# Designing an antibody Fv against an iron-sulfur cluster biosynthesis protein

The target is an iron-sulfur cluster biosynthesis family protein from Bacillaceae.

Target sequence: MNIQITKSAFSELSNRSNTFLDNYLSLKYDIDGCGCVVSGVIHLVEVELTEIEESLVLAKSNLPNVKVVYERQYEWVYDDDMLIDYESKVNSFILKSSNQIFNPRMKFIQEG

Starting Fv, numbered sequentially along each chain: VH: EVQLQQSGAELVRPGALVKLSCKASGFPLRASEIHWVKQRPEQGLELIGWILPGFRDLIYDPKFQDKASITADTSSNTAYLQLSSLTSEDTAVYYCARLKSVTNIYWGQGTTLTVSS VL: DIKMTQSPSSMSASLGESVTITCKASRDIENFLSWYQQKPWKSPKTLIYYTNKLKDGVPSRFSGSGSGQDYSLTISSLESDDTATYYCLQGLTTPFTFGSGTKLELK

A model of the two together, with the target as the first chain:
């Protein structure tokens, strides 16, 4: 997976977190209690280095100092080329590709 | 405290193989970028490559791709640089370094390698 | 590869003076630039990262500035301990690339 982080997304991450560059950003596919894997919601989660599991895969970021990971078992969810953007009008991150929008209102969750 | 302790000086003959070590303490190697840097006398610093062990992410500068092999052992928290087919051009100080964030690098003390006939 | 043009290659200055060392990148590096001090027979020491963030334990007489392609390290009130070679490093894209170094000597 290749991932682009826009300037607006980077700026907003910096506004919300003093630590995200020292940690990892995880794309987490949250399957709510229905058990339907195709109905999951993607969150952007800041995780500490000590919490990195073998089930995570490192994405190729346009910003090498911004480390992005995603869950190996959910690699089928994503396209090869992904984009994280920020829309100030709705105060939300957007996860998309050239082909589709994966989450137009993606939450950013800090660890803890 | 973050520390990188490198193995001692090596004196080797041309054509030999050497394996340099870099033991990390104060942080988990598994989730850390470990860079290897070469410095020849009166020359600048050259990146050899880097490893992110937990993700098996490994990058070499093209001019070292046939010279160097970077590995890591997460159980001993130790990274390794193996250099093969040694020549006088390989005589240098070799540093391991941890990239924490936004070009904030923590350096090991260096290992001097001398290749002498 | 991003080329880093560091200048001057060497300089001499007197105790108490202020000096500035510059690095120019071949493209915008978005403030992903650090400065290192290296004394003979020693490993490099981080002075400044992310353009202007001072690493813990580094004296405040060291400062960094810049943006885009143009960055500088300023050392105010030079001390004898500041005799060293100084390097910049860009960390925007791999391979990360160093400047060629600036050798600072005190008169």
């Amino acid at each position: 997976m290749n991932i682009q982080i826009t300037k607006s997304a980077f700026s907003e991450l910096s506004n919300r977190s003093n630590t995200f560059l020292d940690n990892y950003l995880s794309l987490k596919y949250d399957i709510d209690g229905c058990g339907c894997v195709v109905s999951g919601v993607i969150h952007l989660v800041e995780v500490e280095l000590t919490e990195i599991e073998e089930s995570l895969v490192l994405a190729k970021s346009n910003l090498p100092n911004v480390k992005v990971v995603y869950e190996r078992q959910y690699e089928w969810v994503y396209d090869d080329d992904m984009l994280i953007d920020y829309e100030s009008k709705v105060n939300s991150f957007i996860l998309k590709s050239s082909n589709q929008i994966f989450n137009p209102r993606m939450k950013f969750i800090q660890e803890g | 405290e973050v520390q990188l302790q490198q193995s001692g000086a090596e004196l080797v003959r041309p054509g030999a193989l050497v394996k340099l070590s870099c033991k990390a303490s104060g942080f988990p190697l598994r989730a850390s970028e470990i860079h290897w840097v070469k410095q020849r006398p009166e020359q600048g610093l050259e990146l050899i490559g880097w490893i992110l062990p937990g993700f098996r992410d490994l990058i070499y500068d093209p001019k070292f791709q046939d010279k160097a092999s970077i590995t890591a052992d997460t159980s001993s928290n130790t990274a390794y640089l193996q250099l093969s087919s040694l020549t006088s051009e390989d005589t240098a100080v070799y540093y391991c370094a941890r990239l924490k964030s936004v070009t904030n690098i923590y350096w090991g003390q260096g290992t001097t390698l001398t290749v002498s006939s | 590869d991003i080329k880093m043009t560091q200048s001057p290659s060497s300089m001499s200055a007197s105790l108490g003076e202020s000096v500035t060392i510059t690095c120019k990148a071949s493209r915008d590096i978005e403030n992903f630039l650090s400065w290192y001090q290296q004394k003979p027979w020693k490993s490099p020491k981080t002075l400044i990262y992310y353009t202007n963030k001072l690493k813990d334990g580094v004296p405040s007489r060291f400062s960094g500035s810049g943006s885009g392609q143009d960055y500088s390290l300023t050392i105010s009130s030079l001390e004898s301990d500041d005799t060293a070679t100084y390097y910049c490093l860009q960390g925007l894209t791999t391979p990360f690339t160093f400047g060629s170094g600036t050798k600072l000597e005190l008169k």

All structures and effects on binding described here are computed predictions, not laboratory measurements.

## 1. Heavy-chain S32H

Q: Heavy-chain S32, in CDR-H1, has no lasting contact with the target. Would the S32H variant be preferred over the starting design?

A: Yes, it is predicted to bind better and becomes the incumbent, the design that further mutations build on. The histidine only grazes target D22, and heavy-chain A31 loses target I52, so the contacts do not explain the gain.

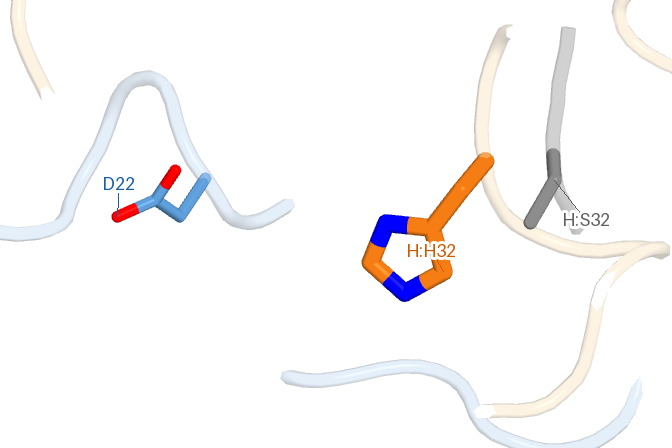
Heavy-chain S32H beside target D22, with the old side chain gray, the new one orange and the target blue. Here and below, any dashes link polar atoms that lie close in one sampled model; only those that persist from model to model count as bonds in the text.

## 2. Heavy-chain E33Y/F55M

Q: Heavy-chain E33 (CDR-H1) forms a salt bridge with target K67, while heavy-chain F55 (CDR-H2) nestles among target Y24, I52, L56, V57, L58 and V69. Would E33Y/F55M compromise the antibody's hold?

A: Yes, the predicted loss is large, and the incumbent stays. No reliable bound arrangement emerges. Removing both a charge pair and a ring suited to a hydrophobic patch is probably costly, though their effects cannot be separated.

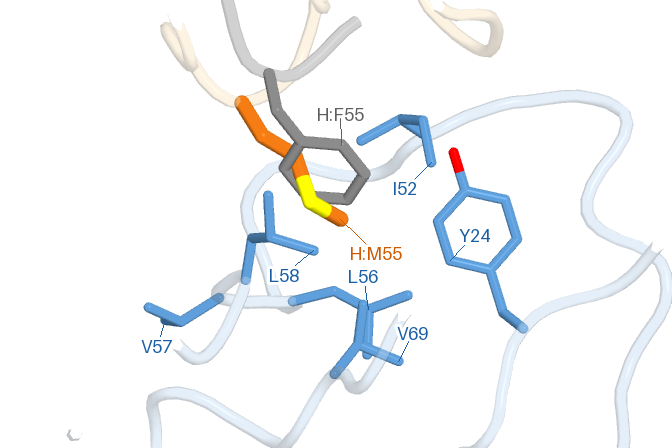
Heavy-chain F55M with target Y24, I52, L56, V57, L58 and V69.

## 3. Light-chain F32H/L92F

Q: Light-chain F32 (CDR-L1) rests against target F10 and L63, and light-chain L92 (CDR-L3) brushes target L63 and P64. True or false: F32H/L92F binds less well than the incumbent.

A: False; it is predicted to bind better and is carried forward. The histidine keeps the same partners, the new phenylalanine settles against target L63, and heavy-chain V102 gains packing with target D22. Fuller hydrophobic cover of that leucine may help, but neither mutation is tested alone.

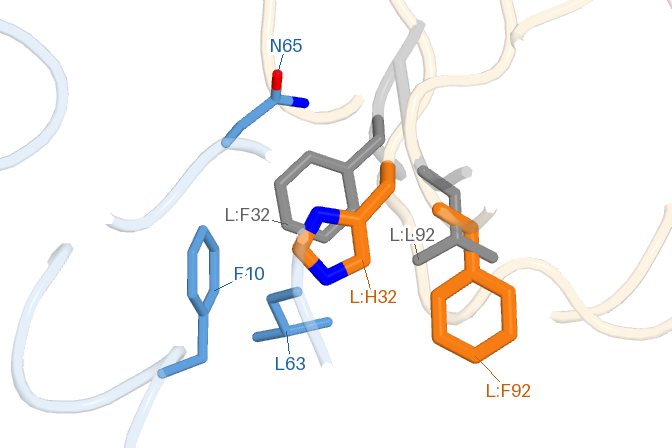
Light-chain F32H/L92F with target F10, L63 and N65.

## 4. Heavy-chain A31V/F55K/D57Y

Q: In the heavy chain, the backbone of A31 (CDR-H1) hydrogen-bonds to target Y24, F55 occupies the hydrophobic patch, and D57 (CDR-H2) leans on target L58. Does A31V/F55K/D57Y gain or lose affinity?

A: It loses predicted affinity. Valine keeps the hydrogen bond and adds packing with target Y24, L49, T50 and E51, and tyrosine still meets target L58. Lysine finds no stable partner, suggesting that a charged chain cannot replace the ring on this greasy surface.

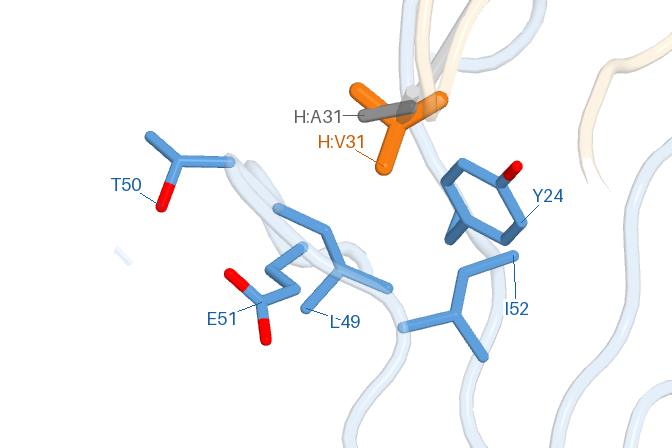
Heavy-chain A31V with target Y24, L49, T50, E51 and I52.

## 5. Heavy-chain S101L, light-chain E30M/N31L

Q: Heavy-chain S101 (CDR-H3) skims target D22, and light-chain E30 and N31 (CDR-L1) just reach target K7. Does S101L with E30M/N31L make a better or a worse binder?

A: A worse one, by prediction. Methionine lies against target K7, but the heavy-chain leucine only grazes target L21 and D22, and the light-chain leucine holds nothing steadily. Nearby contacts are both gained and lost. The variant may add hydrophobic surface without burying it.

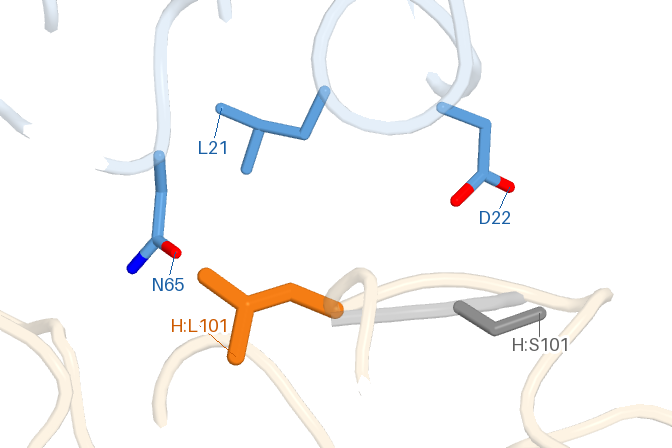
Heavy-chain S101L with target L21, D22 and N65.

## 6. Heavy-chain R30K, light-chain E30T

Q: Heavy-chain R30 (CDR-H1) hydrogen-bonds to the backbone of target T50 and forms a salt bridge with target E51; light-chain E30 brushes target K7. How do R30K and E30T affect the bound state?

A: The modelled bound state is destabilised. Threonine contacts target K7, and lysine keeps the salt bridge but drops the hydrogen bond. Heavy-chain E33 also loses target K67. Arginine's broad tip may serve neighbouring partners better than lysine's amine.

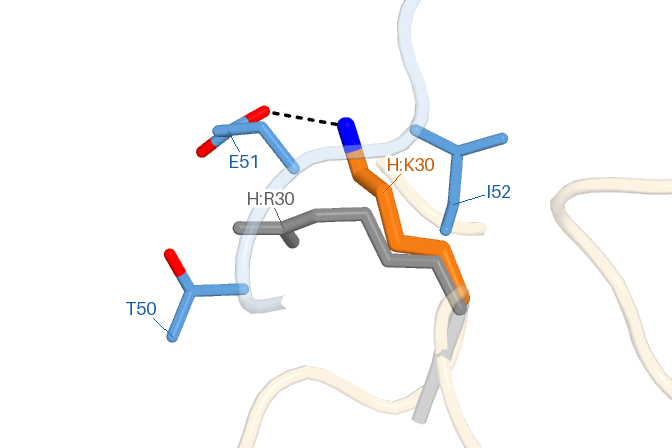
Heavy-chain R30K with target T50, E51 and I52.

## 7. Heavy-chain G54L/S101T, light-chain E30Y

Q: Heavy-chain G54 (CDR-H2), heavy-chain S101 and light-chain E30 lightly touch target I52, D22 and K7, respectively. Would G54L/S101T with E30Y be preferred over the incumbent?

A: No, the incumbent is predicted to bind far better. Leucine meets target I52, threonine's backbone bonds to target D22, and tyrosine covers target K7 and F10. However, the antibody shifts, breaking the bridge from heavy-chain R30 to target E51 and parting heavy-chain F55 from target I52. These losses may outweigh the additions.

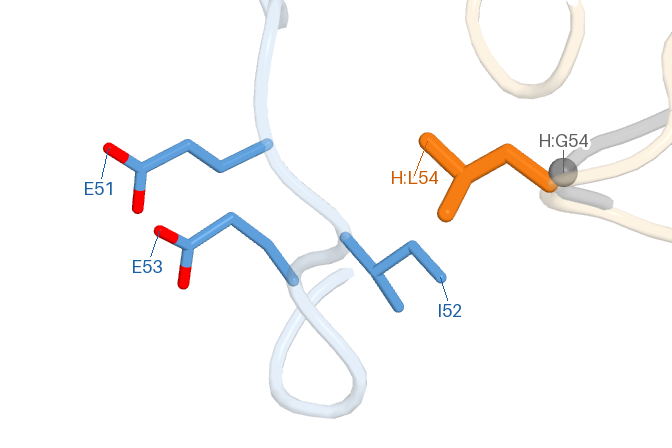
Heavy-chain G54L with target E51, I52 and E53.

## 8. Heavy-chain G54R

Q: Heavy-chain G54 makes only glancing contact with target I52. Would G54R compromise the hold?

A: Yes, the hold is expected to weaken. Arginine lies along target I52 and E54 and bonds to the backbone of target E53, while heavy-chain F55 loses target I52 and L56. Replacing the flexible glycine may distort the loop that presents the ring.

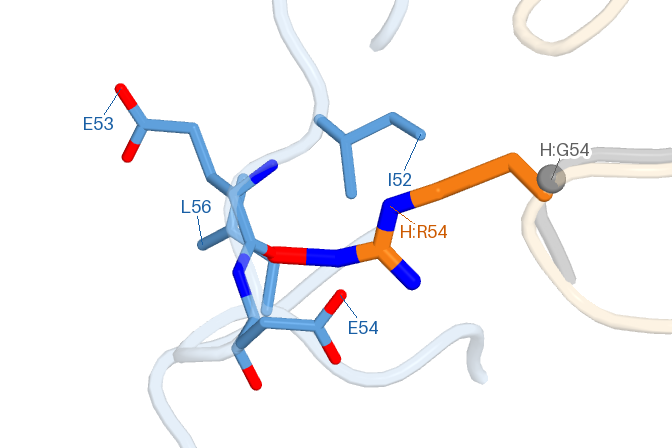
Heavy-chain G54R with target I52, E53, E54 and L56.

## 9. Heavy-chain A31L/L58I, light-chain H32F

Q: Heavy-chain A31 bonds through its backbone to target Y24, heavy-chain L58 (CDR-H2) has no regular partner, and light-chain H32 sits against target F10 and L63. True or false: A31L/L58I with H32F binds less well than the incumbent.

A: True, according to the prediction. The new leucine keeps the bond and spreads over target L49 to I52, while heavy-chain P28 loses target T50. The other mutated positions show unchanged contacts. Crowding in CDR-H1 is one possible cause.

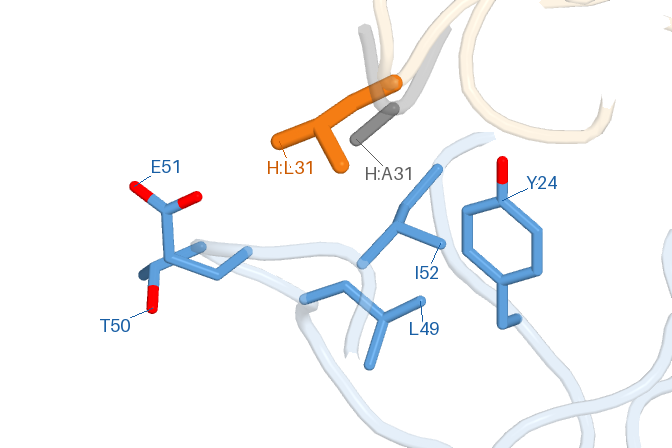
Heavy-chain A31L with target Y24, L49, T50, E51 and I52.

## 10. Heavy-chain G54S

Q: Heavy-chain G54 sits at the edge of target I52. Does the G54S variant gain or lose affinity?

A: It loses a great deal of predicted affinity. Both the serine and heavy-chain A31 now press against target I52, so the contacts offer no explanation. Since even a small side chain hurts, the loop may need a backbone shape that glycine adopts most easily.

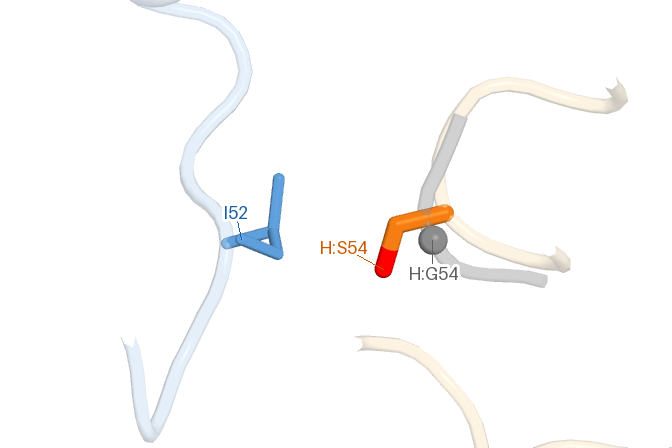
Heavy-chain G54S with target I52.

## 11. Heavy-chain K100E/V102A, light-chain G91S

Q: In CDR-H3, heavy-chain K100 rests on target N65, and heavy-chain V102 meets target D22 through packing and a backbone hydrogen bond. The backbone of light-chain G91 (CDR-L3) bonds to target N65. Does K100E/V102A with G91S make a better or a worse binder?

A: A better predicted binder, and the new incumbent. Glutamate stays on target N65, alanine meets target N18, and serine only skims target P64 and N65. Heavy-chain E33 loses its bridge to target K67. The contacts do not account for the gain, and no single mutation can be credited.

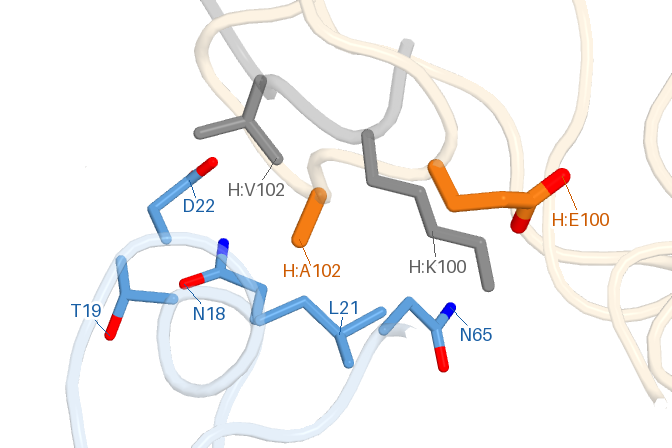
Heavy-chain K100E/V102A with target N18, T19, L21, D22 and N65.

## 12. Heavy-chain L52V, light-chain Y50F

Q: Heavy-chain L52 (CDR-H2) contacts target L58 and K67, and light-chain Y50 (CDR-L2) lies along the target helix at F10, S11 and S14. What do L52V and Y50F do to the bound state?

A: It is predicted to be greatly destabilised, with no dependable placement of the antibody. Valine may be too short, and the lost tyrosine hydroxyl may suit the target serines; either could matter.

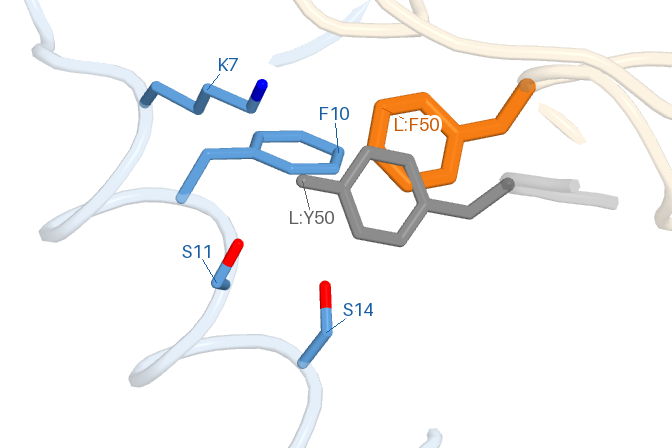
Light-chain Y50F with target K7, F10, S11 and S14.

## 13. Heavy-chain G54R, light-chain H32F

Q: Heavy-chain G54 grazes target I52, and light-chain H32 contacts target F10 and L63. Would G54R with H32F be preferred over the incumbent?

A: No, the incumbent's computed binding is far better. Arginine bonds to the target backbone at E53, E54 and L56 and forms a salt bridge with target E54. Phenylalanine trades target L63 for L21 and N65. Heavy-chain R30 abandons its bonds to target T50 and E51 for target E54, and heavy-chain L52 loses target L58. The new bonds apparently fail to repay this rearrangement.

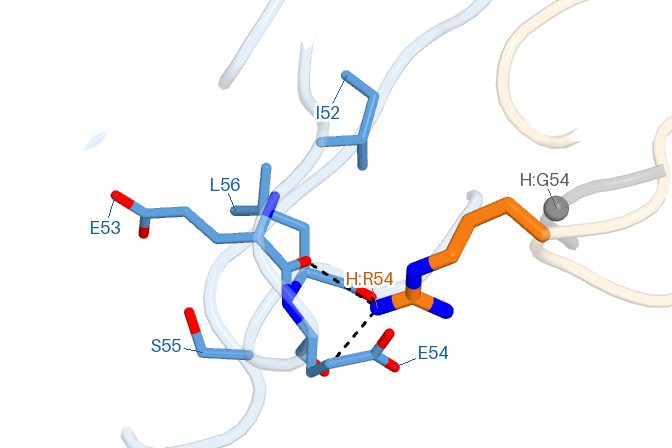
Heavy-chain G54R with target I52, E53, E54, S55 and L56.

## 14. Heavy-chain A31N

Q: Heavy-chain A31 holds target Y24 by a backbone hydrogen bond. Would A31N compromise the antibody's grip?

A: Yes, severely, in the prediction. Asparagine keeps that bond, adds others to the target backbone at L49 and T50, and touches target I52. CDR-H3 gains contacts too, but heavy-chain P28 leaves target T50, and heavy-chain R30 and R98 lose their salt bridges to target E51 and D22, respectively. A larger residue here probably unsettles its neighbours.

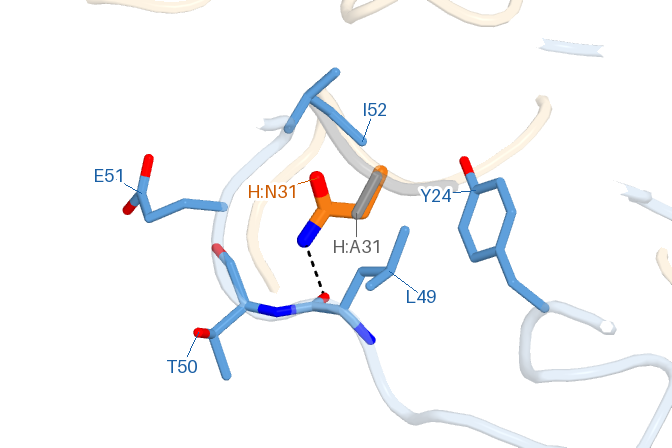
Heavy-chain A31N with target Y24, L49, T50, E51 and I52.

## 15. Heavy-chain G54R

Q: Heavy-chain G54 still just reaches target I52. True or false: G54R alone makes the present incumbent bind less well.

A: True, predicted binding falls. Arginine contacts target I52 and bonds to the backbone of target E53, and heavy-chain F55 again loses target I52 and L56. The drop is smaller than in variant 13, suggesting that light-chain H32F adds to the harm there.

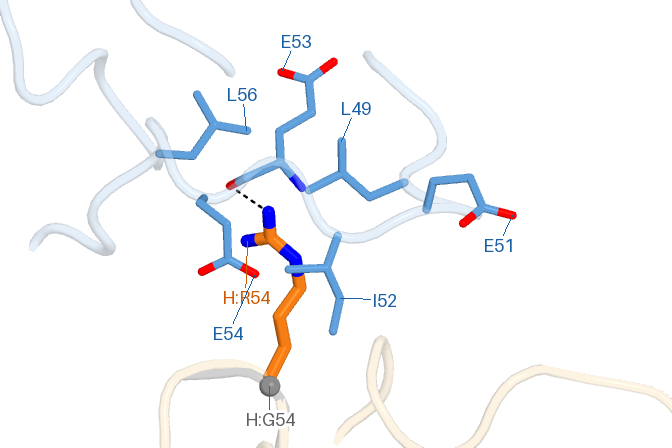
Heavy-chain G54R with target L49, E51, I52, E53, E54 and L56.

## What this target wants

The best design is variant 11, predicted to bind far better than the start, with a confidently modelled interface. It carries heavy-chain S32H/K100E/V102A and light-chain F32H/G91S/L92F.

Final sequence: VH: EVQLQQSGAELVRPGALVKLSCKASGFPLRAHEIHWVKQRPEQGLELIGWILPGFRDLIYDPKFQDKASITADTSSNTAYLQLSSLTSEDTAVYYCARLESATNIYWGQGTTLTVSS VL: DIKMTQSPSSMSASLGESVTITCKASRDIENHLSWYQQKPWKSPKTLIYYTNKLKDGVPSRFSGSGSGQDYSLTISSLESDDTATYYCLQSFTTPFTFGSGTKLELK

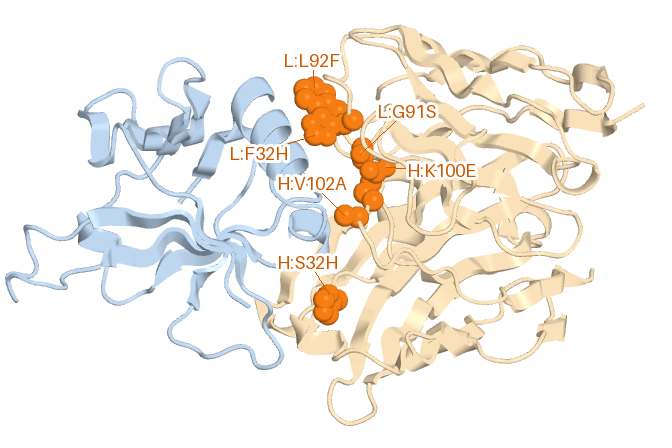
The final complex, with the target pale blue, the antibody pale orange and the mutated side chains as orange spheres.

The predictions favor an aromatic ring at heavy-chain 55 for the hydrophobic patch around target Y24, I52 and L58, supported by heavy-chain L52. They also favor ring-bearing light-chain residues: Y50 on the target helix, H32 and F92 on target L63, and F96 on target P64.

The favored polar contacts come from the heavy chain. R30 holds target T50 and E51, the backbone of a small A31 holds target Y24, and R98, S101, T103 and N104 offer target D22 positive charge and hydrogen bonds.

The predictions disfavor replacing heavy-chain G54 or putting asparagine at heavy-chain 31. Less certainly, because the mutations come in groups, they disfavor other bulk at that position, flexible chains at heavy-chain 55, unburied leucines, and trimming heavy-chain L52 together with light-chain Y50. Here, extra contacts often accompany weaker predicted binding, especially when established ones are displaced.